User: The target is a spore coat protein U domain-containing protein from Shewanella.

Target sequence: MNVNGRNMLFFVKYTTAFLVLHFSYSLTTTQANESLTLALSGVIEDRCVIAIPTSSTFDFSQQLVHSTTIAIDCNQAMLVALRSENGGLKLSQAEAENDVVAAYDIELKIESIQFRLTANSIDIQQERRFSAGEDIPFATSASLDITLPEALVHAGKYSDTLHIEVYPNFTQQGI

Starting minibinder: GSEFVEYDRPYYKAIYNFKTNKLRIELKGDGKSVEKELTEEEAREAFKKLNAASRAYDSGIIDEDEFLKAIDLIFEELEKQ

Computed backbone of the complex, before any changes:
């Protein structure tokens, strides 16, 4: 079973809005005028969503640097969680004693909130969480750069899965 | 490689490096900078102070002179550690 943080489709299944506009009619009798009093209320759930508008697969056999644009939309300050399943591009046919893993660099930059995050795949084999600060990345985009510092030298298939998840950061966790 | 977060604000830039455990703050007005080795918890507390000053300024509770003073005090506090 893959425990890679679950590919959660953030389907808001509850499309029937719990945003209910309550109208309270108050009839006052002073001066024979009628009045209308509106009691307005609403509930907006906290959310962060992330989407890659292009392919989610990067092939490093021909290019060492891949750049893509990520759509980000939060209604709160954002927490970014990063995890690499293998710590880098892992050679699938390596001998048991000689794991071959090519670490790569990750840069996530959100210009609208002037935030930049850099990490290396070897350091995020266990999930690492980063605060994007107190600014709210509303309806914006981020650039994601993945760089393999050196070309792959051993023959074979290399693979890894990079998990990027975003969450509302209510408790101001992390830095 | 390196592992850091960077916040680039109008009056300062703040960078925390998770590998070296160093917080660096660069003041944009006079070019001064401070760099201190802080645990993640200590750095988080420093960021809370910076954020509080910024929010007070953005909301109009303090003016620009008071804001710059607050940033300078945080900078000086870090220098003396």
């Amino acid at each position: 079973m893959n425990v890679n943080g679950r590919n959660m489709l953030f389907f808001v299944k509850y499309t029937t809005a719990f945003l209910v506009l309550h109208f309270s009619y108050s009839l006052t009798t002073t001066q024979a005028n009628e009045s209308l009093t509106l009691a307005l209320s609403g509930v907006i759930e906290d959310r962060c969503v992330i989407a890659i508008p292009t392919s989610s697969t990067f092939d490093f056999s021909q290019q060492l640097v891949h750049s893509t644009t990520i759509a980000i939309d939060c209604n709160q300050a954002m927490l970014v969680a990063l995890r690499s399943e293998n710590g880098g591009l892992k050679l699938s046919q390596a001998e048991a004693e000689n794991d071959v893993v090519a670490a790569y660099d990750i840069e996530l930059k959100i210009e609208s909130i002037q935030f930049r995050l850099t990490a290396n795949s070897i350091d995020i084999q266990q999930e690492r969480r980063f605060s994007a600060g107190e600014d709210i990345p509303f309806a914006t985009s981020a650039s994601l750069d993945i760089t393999l510092p050196e070309a792959l030298v051993h023959a074979g298939k290399y693979s890894d899965t990079l998990h990027i998840e975003v969450y509302p950061n209510f408790t101001q966790q992390g830095i | 490689g390196s592992e850091f977060v960077e916040y680039d604000r109008p009056y300062y830039k703040a960078i925390y490096n998770f590998k070296t455990n160093k917080l660096r703050i660069e003041l944009k007005g006079d070019g001064k900078s401070v760099e201190k080795e802080l645990t993640e918890e200590e750095a988080r507390e420093a960021f809370k102070k910076l954020n509080a000053a910024s929010r007070a300024y953005d909301s109009g509770i303090i003016d620009e002179d008071e804001f710059l003073k607050a940033i300078d005090l945080i900078f000086e506090e870090l220098e003396k550690q």

Every structure and binding outcome here is a computed prediction, not a measurement.

Rate the binder replacements Arg9Met and Tyr16Leu as positive, negative, or null for affinity.

Advisor: Strongly negative, by prediction. In the parent, the best design so far, Arg9 forms a salt bridge with target Asp135, and Tyr16 rests against target Ile175. The variant cannot be placed reliably; losing the charge, the ring or both may be responsible.

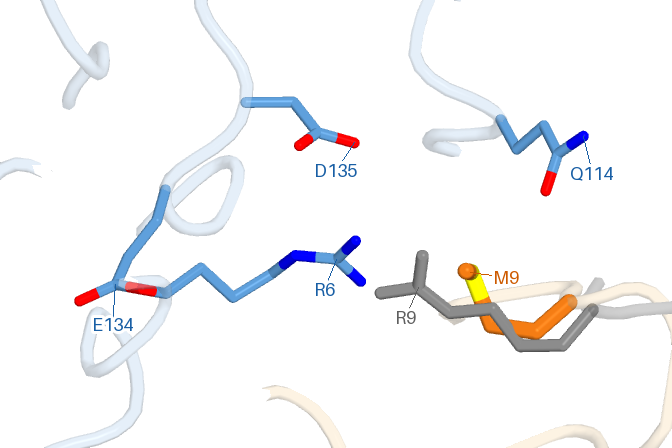
Arg9Met near target Gln114, Glu134 and Asp135, with the old side chain gray, the new one orange and target residues blue. The close-ups each come from a single predicted structure, whose polar contacts are dashed; a bond that most other predictions lack is treated as absent in the text.

User: Is Glu6Gln with Tyr7Gln neutral for binding?

Advisor: No, it is predicted to be detrimental. The parent's Glu6 pairs with target Arg116, while Tyr7 lies against target Phe115, Ala132 and Gly133. Glutamine supplies neither charge nor ring, which may explain why no dependable binding mode emerges.

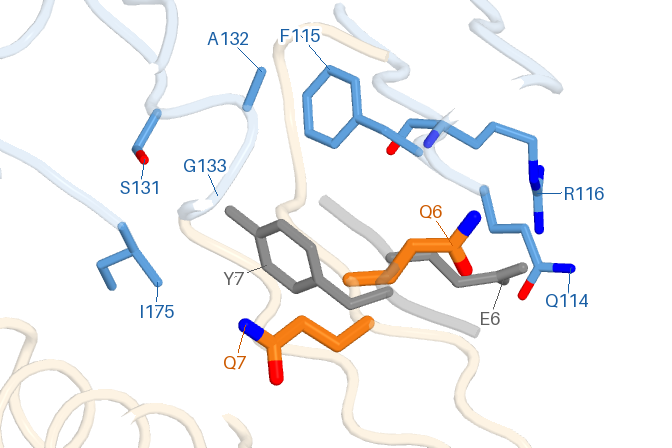
Glu6Gln and Tyr7Gln overlaid on the parent's pose, near target Phe115 and Arg116.

User: What do Val5Trp and Tyr7Ser do to the strength of the complex?

Advisor: They are predicted to weaken it greatly. Binder Val5 fits among target Phe115, Phe130 and Ile175. Tryptophan may crowd that site while serine removes the neighboring ring's packing, though the variant's geometry is uncertain.

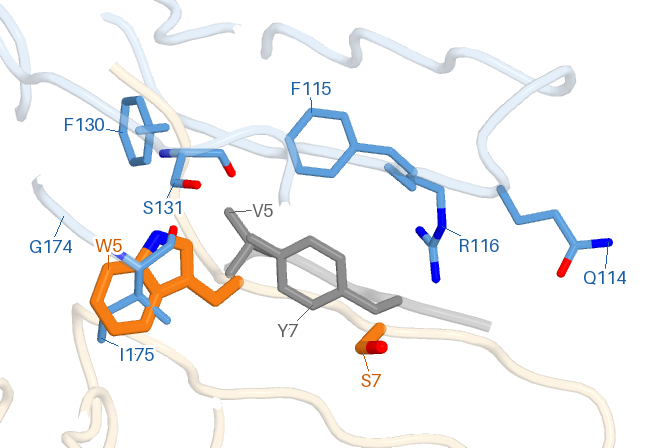
Val5Trp and Tyr7Ser overlaid on the parent's pose, near target Phe115, Phe130 and Ile175.

User: What happens to binding when the binder carries Tyr7Phe and Pro10Gly?

Advisor: Predicted binding improves, and this becomes the parent. Phe7 keeps the packing with target Phe115, Ala132 and Gly133, so tyrosine's lost hydrogen bonds to the target backbone at Ser131 and Ile175 appear dispensable. Neither proline nor glycine holds a steady target contact, but a freer loop might allow binder Arg9's new hydrogen bond to target Gln114. Either replacement could supply the gain.

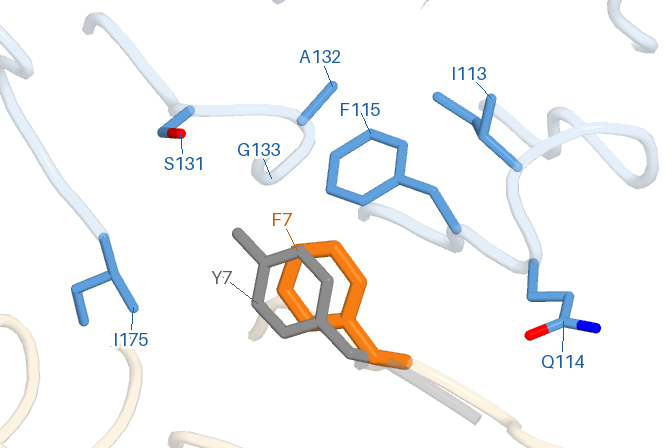
Tyr7Phe near target Phe115, Ala132 and Gly133.

User: Is Glu3Asp with Phe18Arg deleterious to binding?

Advisor: Yes, severely so in the prediction, with no clear bound arrangement. Aspartate may be too short for binder Glu3's salt bridge to target Arg128. Binder Phe18 covers target Phe130 and Ile175, a nonpolar patch that probably suits arginine poorly.

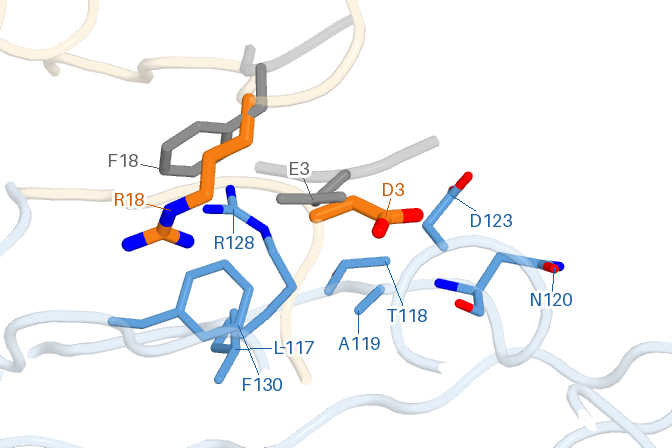
Glu3Asp and Phe18Arg overlaid on the parent's pose, near target Asp123, Arg128 and Phe130.

User: What happens to binding in the Phe18Met, Arg44Leu variant?

Advisor: It is expected to fall sharply, and the new contacts are unresolved. Binder Arg44 only grazes target Gln172 and Gly174, whereas Phe18 sits against target Phe130 and Ile175. Flexible methionine may substitute poorly for a flat ring, but leucine could also contribute.

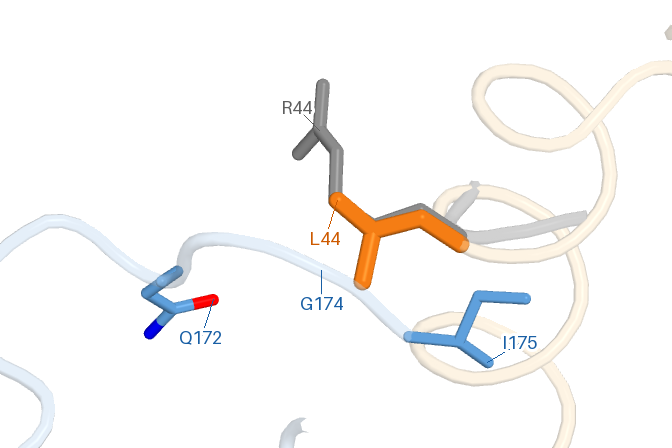
Arg44Leu overlaid on the parent's pose, near target Gln172, Gly174 and Ile175.

User: Rate Glu3Leu with Ser54His as positive, negative, or null for affinity.

Advisor: Strongly positive, by prediction, so both join the parent. Leu3 gives up the salt bridge to target Arg128 and packs against it instead, retaining contact with target Ala119 and Phe130. It also removes a negative charge near target Asp123, plausibly easing repulsion. His54 brushes target Gln114, where serine has no steady contact, and binder Ser2 gains a backbone hydrogen bond with target Asn120. The replacements' contributions cannot be separated.

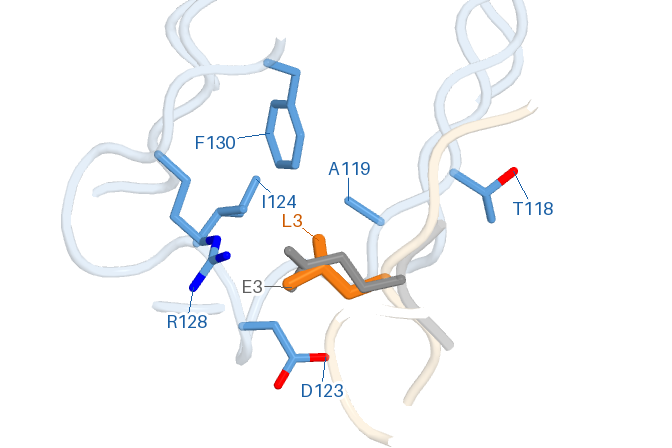
Glu3Leu near target Ala119, Asp123, Arg128 and Phe130.

User: Is Glu40Asp with Phe47Tyr a neutral change?

Advisor: No, it is modeled as highly detrimental. The shorter Asp40 loses glutamate's salt bridge to target Arg128 and its packing with target Ile175, which the more polar Tyr47 now scarcely reaches. The binder shifts, and its Arg55 loses a salt bridge to target Glu134.

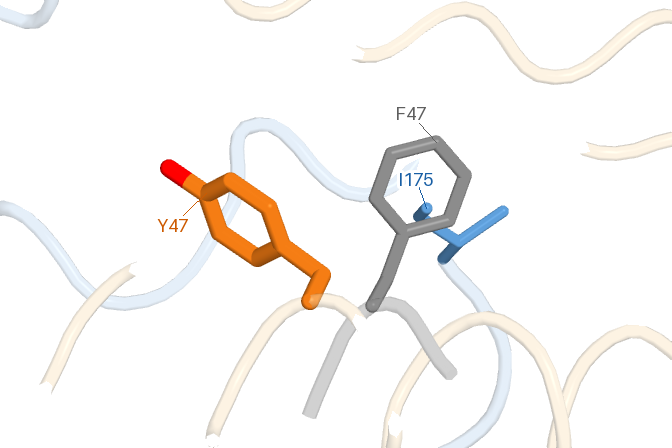
Phe47Tyr near target Ile175.

User: What do Ala43Ser and Arg44Pro do to the strength of the complex?

Advisor: They greatly weaken the predicted complex, leaving no reliable placement. In the parent, Ala43 skims target Ile175 and Arg44 leans on target Gly174. Both sit in the binder's first helix, which proline may distort.

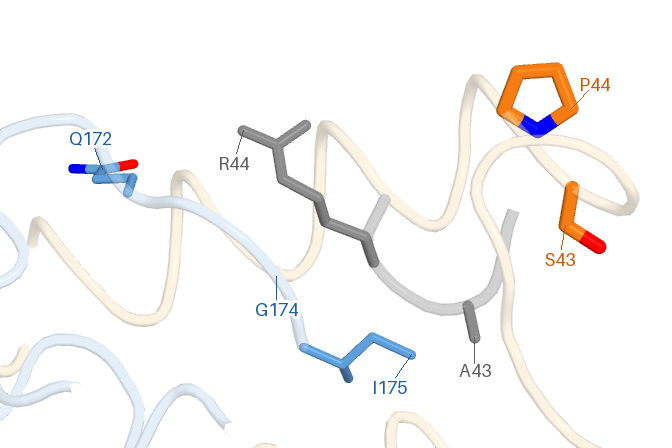
Ala43Ser and Arg44Pro overlaid on the parent's pose, near target Gly174 and Ile175.

User: What happens to binding when the binder carries Phe47Met and Phe67Tyr?

Advisor: Computed binding improves, and both are carried forward. Met47 preserves phenylalanine's nonpolar contact with target Ile175, while position 67, in the binder's second helix, has no steady target contact either way. Binder His54 gains a hydrogen bond to target Asp135, but binder Arg55 loses its bridge to target Glu134. This exchange does not clearly explain the gain.

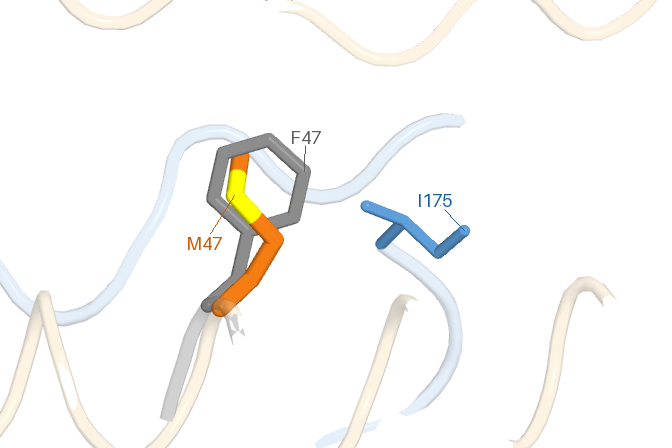
Phe47Met near target Ile175.

User: Is Glu6Arg with Phe7Ile deleterious to binding?

Advisor: Yes, a large loss is predicted, without a trustworthy complex. Arg6 probably turns attraction to target Arg116 into repulsion, and branched Ile7 may not reproduce the ring's fit against target Phe115, Ala132 and Gly133.

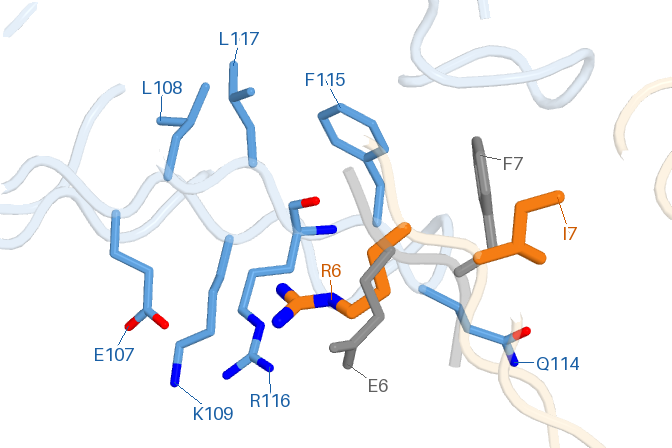
Glu6Arg and Phe7Ile overlaid on the parent's pose, near target Phe115 and Arg116.

User: What happens to binding in the Leu3Ser, Arg9Met variant?

Advisor: It is expected to drop steeply, with the docking uncertain. Serine offers little of binder Leu3's nonpolar surface. Methionine cannot replace binder Arg9's salt bridge to target Asp135, and probably forfeits its hydrogen bonds to target Gln114 and the Ile113 backbone.

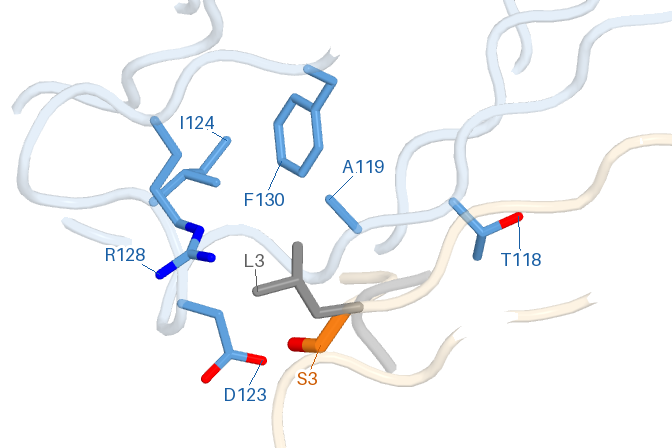
Leu3Ser overlaid on the parent's pose, near target Ala119, Arg128 and Phe130.

User: Rate Phe4His with Arg55His as positive, negative, or null for affinity.

Advisor: Null, by prediction, so the parent stays. His4 retains phenylalanine's packing and backbone hydrogen bond with target Thr118. His55 meets target Glu134 and hydrogen-bonds to target Asp135, both of which arginine only brushes. That may offset binder Glu40's lost bridge to target Arg128.

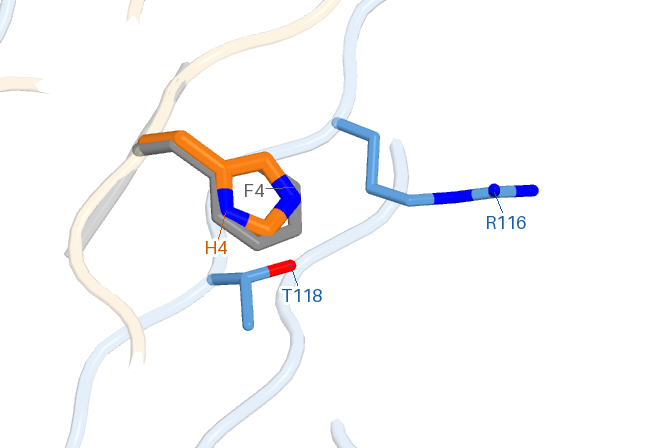
Phe4His near target Arg116 and Thr118.

User: Is Ser2Phe with Asp8Met neutral for binding?

Advisor: No, it is predicted to be very detrimental, with no settled binding mode. The parent's Ser2 and Asp8 make backbone hydrogen bonds with target Asn120 and Gln114, respectively. These need no particular side chain, so the contacts leave the loss unexplained.

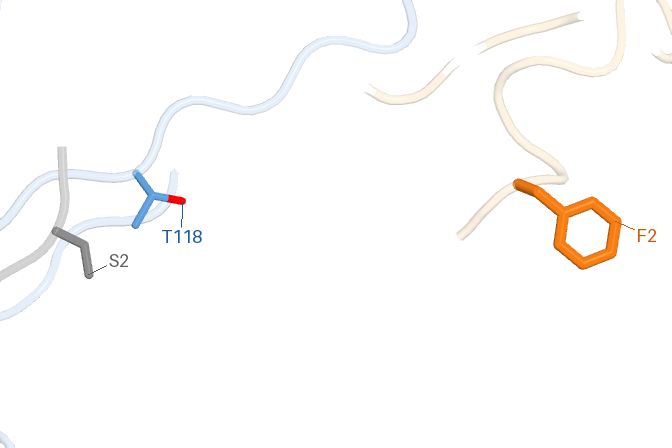
Ser2Phe overlaid on the parent's pose, near target Thr118.

User: What do Ser2Thr and Arg9Ile do to the strength of the complex?

Advisor: They weaken it greatly in the model, leaving its geometry unclear. Threonine could in principle keep the backbone bond to target Asn120. Isoleucine, like methionine, removes binder Arg9's charge beside target Asp135, a plausible cause that is not tested alone.

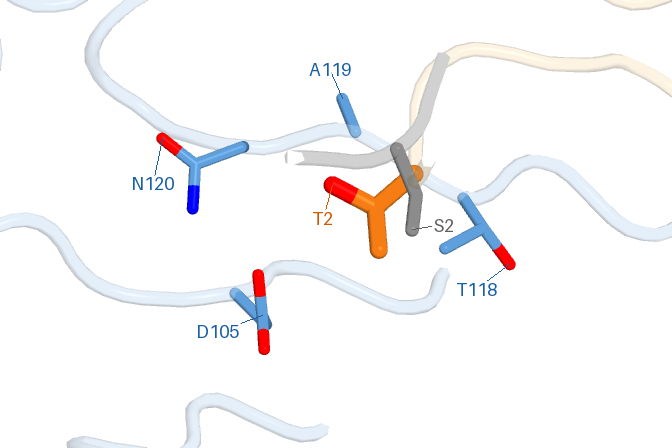
Ser2Thr near target Thr118, Ala119 and Asn120.

User: What happens to binding when the binder carries Glu6Trp and Lys19Tyr?

Advisor: Predicted binding deteriorates badly, and no convincing complex forms. The parent's Glu6 and Lys19 make salt bridges with target Arg116 and Asp123, respectively. Uncharged aromatics sustain neither, and their bulk may add strain.

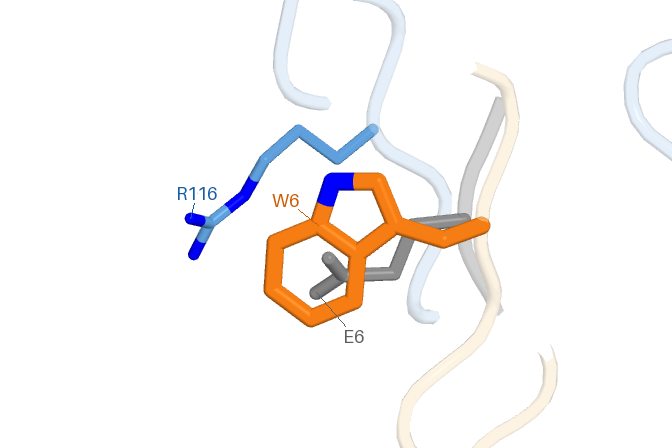
Glu6Trp near target Arg116.

User: Is Asp8Gln with Asn51Thr deleterious to binding?

Advisor: Yes, the computed loss is large. Gln8 keeps the backbone bond to target Gln114, and Thr51, like asparagine, only grazes the target. The damage may be indirect: binder Arg9 loses its hydrogen bond and packing with target Gln114, and binder Glu40 no longer rests against target Ile175.

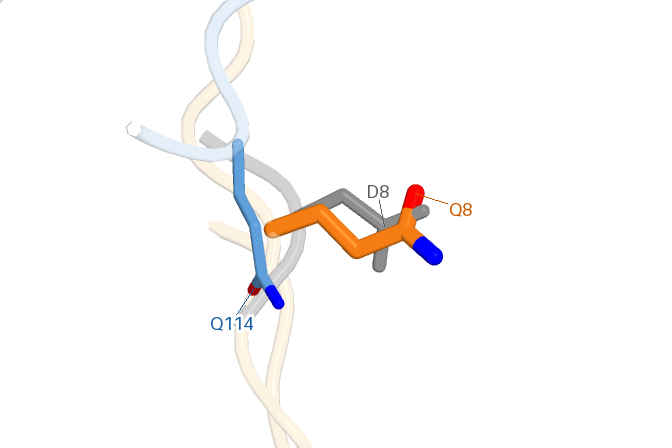
Asp8Gln near target Gln114.

User: Which design is best overall, and what does this target want?

Advisor: The best carries Glu3Leu, Tyr7Phe, Pro10Gly, Phe47Met, Ser54His and Phe67Tyr, and is predicted to bind far better than the start.

Final sequence: GSLFVEFDRGYYKAIYNFKTNKLRIELKGDGKSVEKELTEEEAREAMKKLNAAHRAYDSGIIDEDEYLKAIDLIFEELEKQ

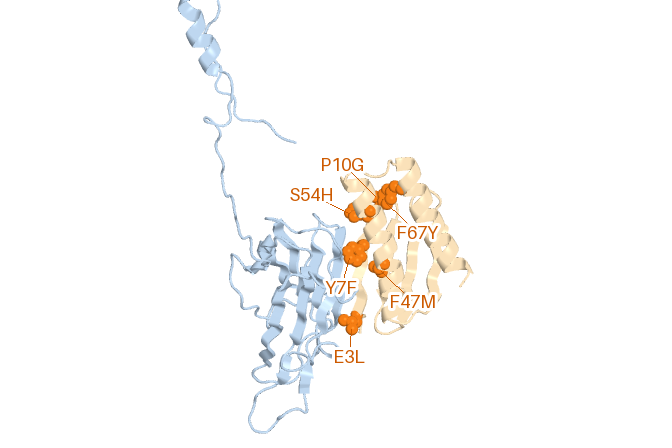
The final complex, with the target pale blue, the binder pale orange and side chains that differ from the start as orange spheres.

The predictions favor a binder strand whose positions 2, 4, 6 and 8 pair through the backbone with target Asn120, Thr118, Arg116 and Gln114. Because replacements come in pairs, individual side-chain preferences remain inferences.

Around target Phe115 and Phe130, they favor nonpolar binder residues: Leu3, compact Val5, and phenylalanine at 7 and 18. Binder Tyr16, Phe18 and Met47 surround target Ile175. Complementary charges complete the interface, with binder Glu6, Arg9, Lys19 and Glu40 meeting target Arg116, Asp135, Asp123 and Arg128, respectively.

Binder position 4 appears to tolerate histidine. The predictions argue against removing those paired charges, shortening Glu40, keeping an acid at 3, enlarging 2, 5 or 8, stripping the rings from 7, 16 or 18, or putting proline in the contacting helix.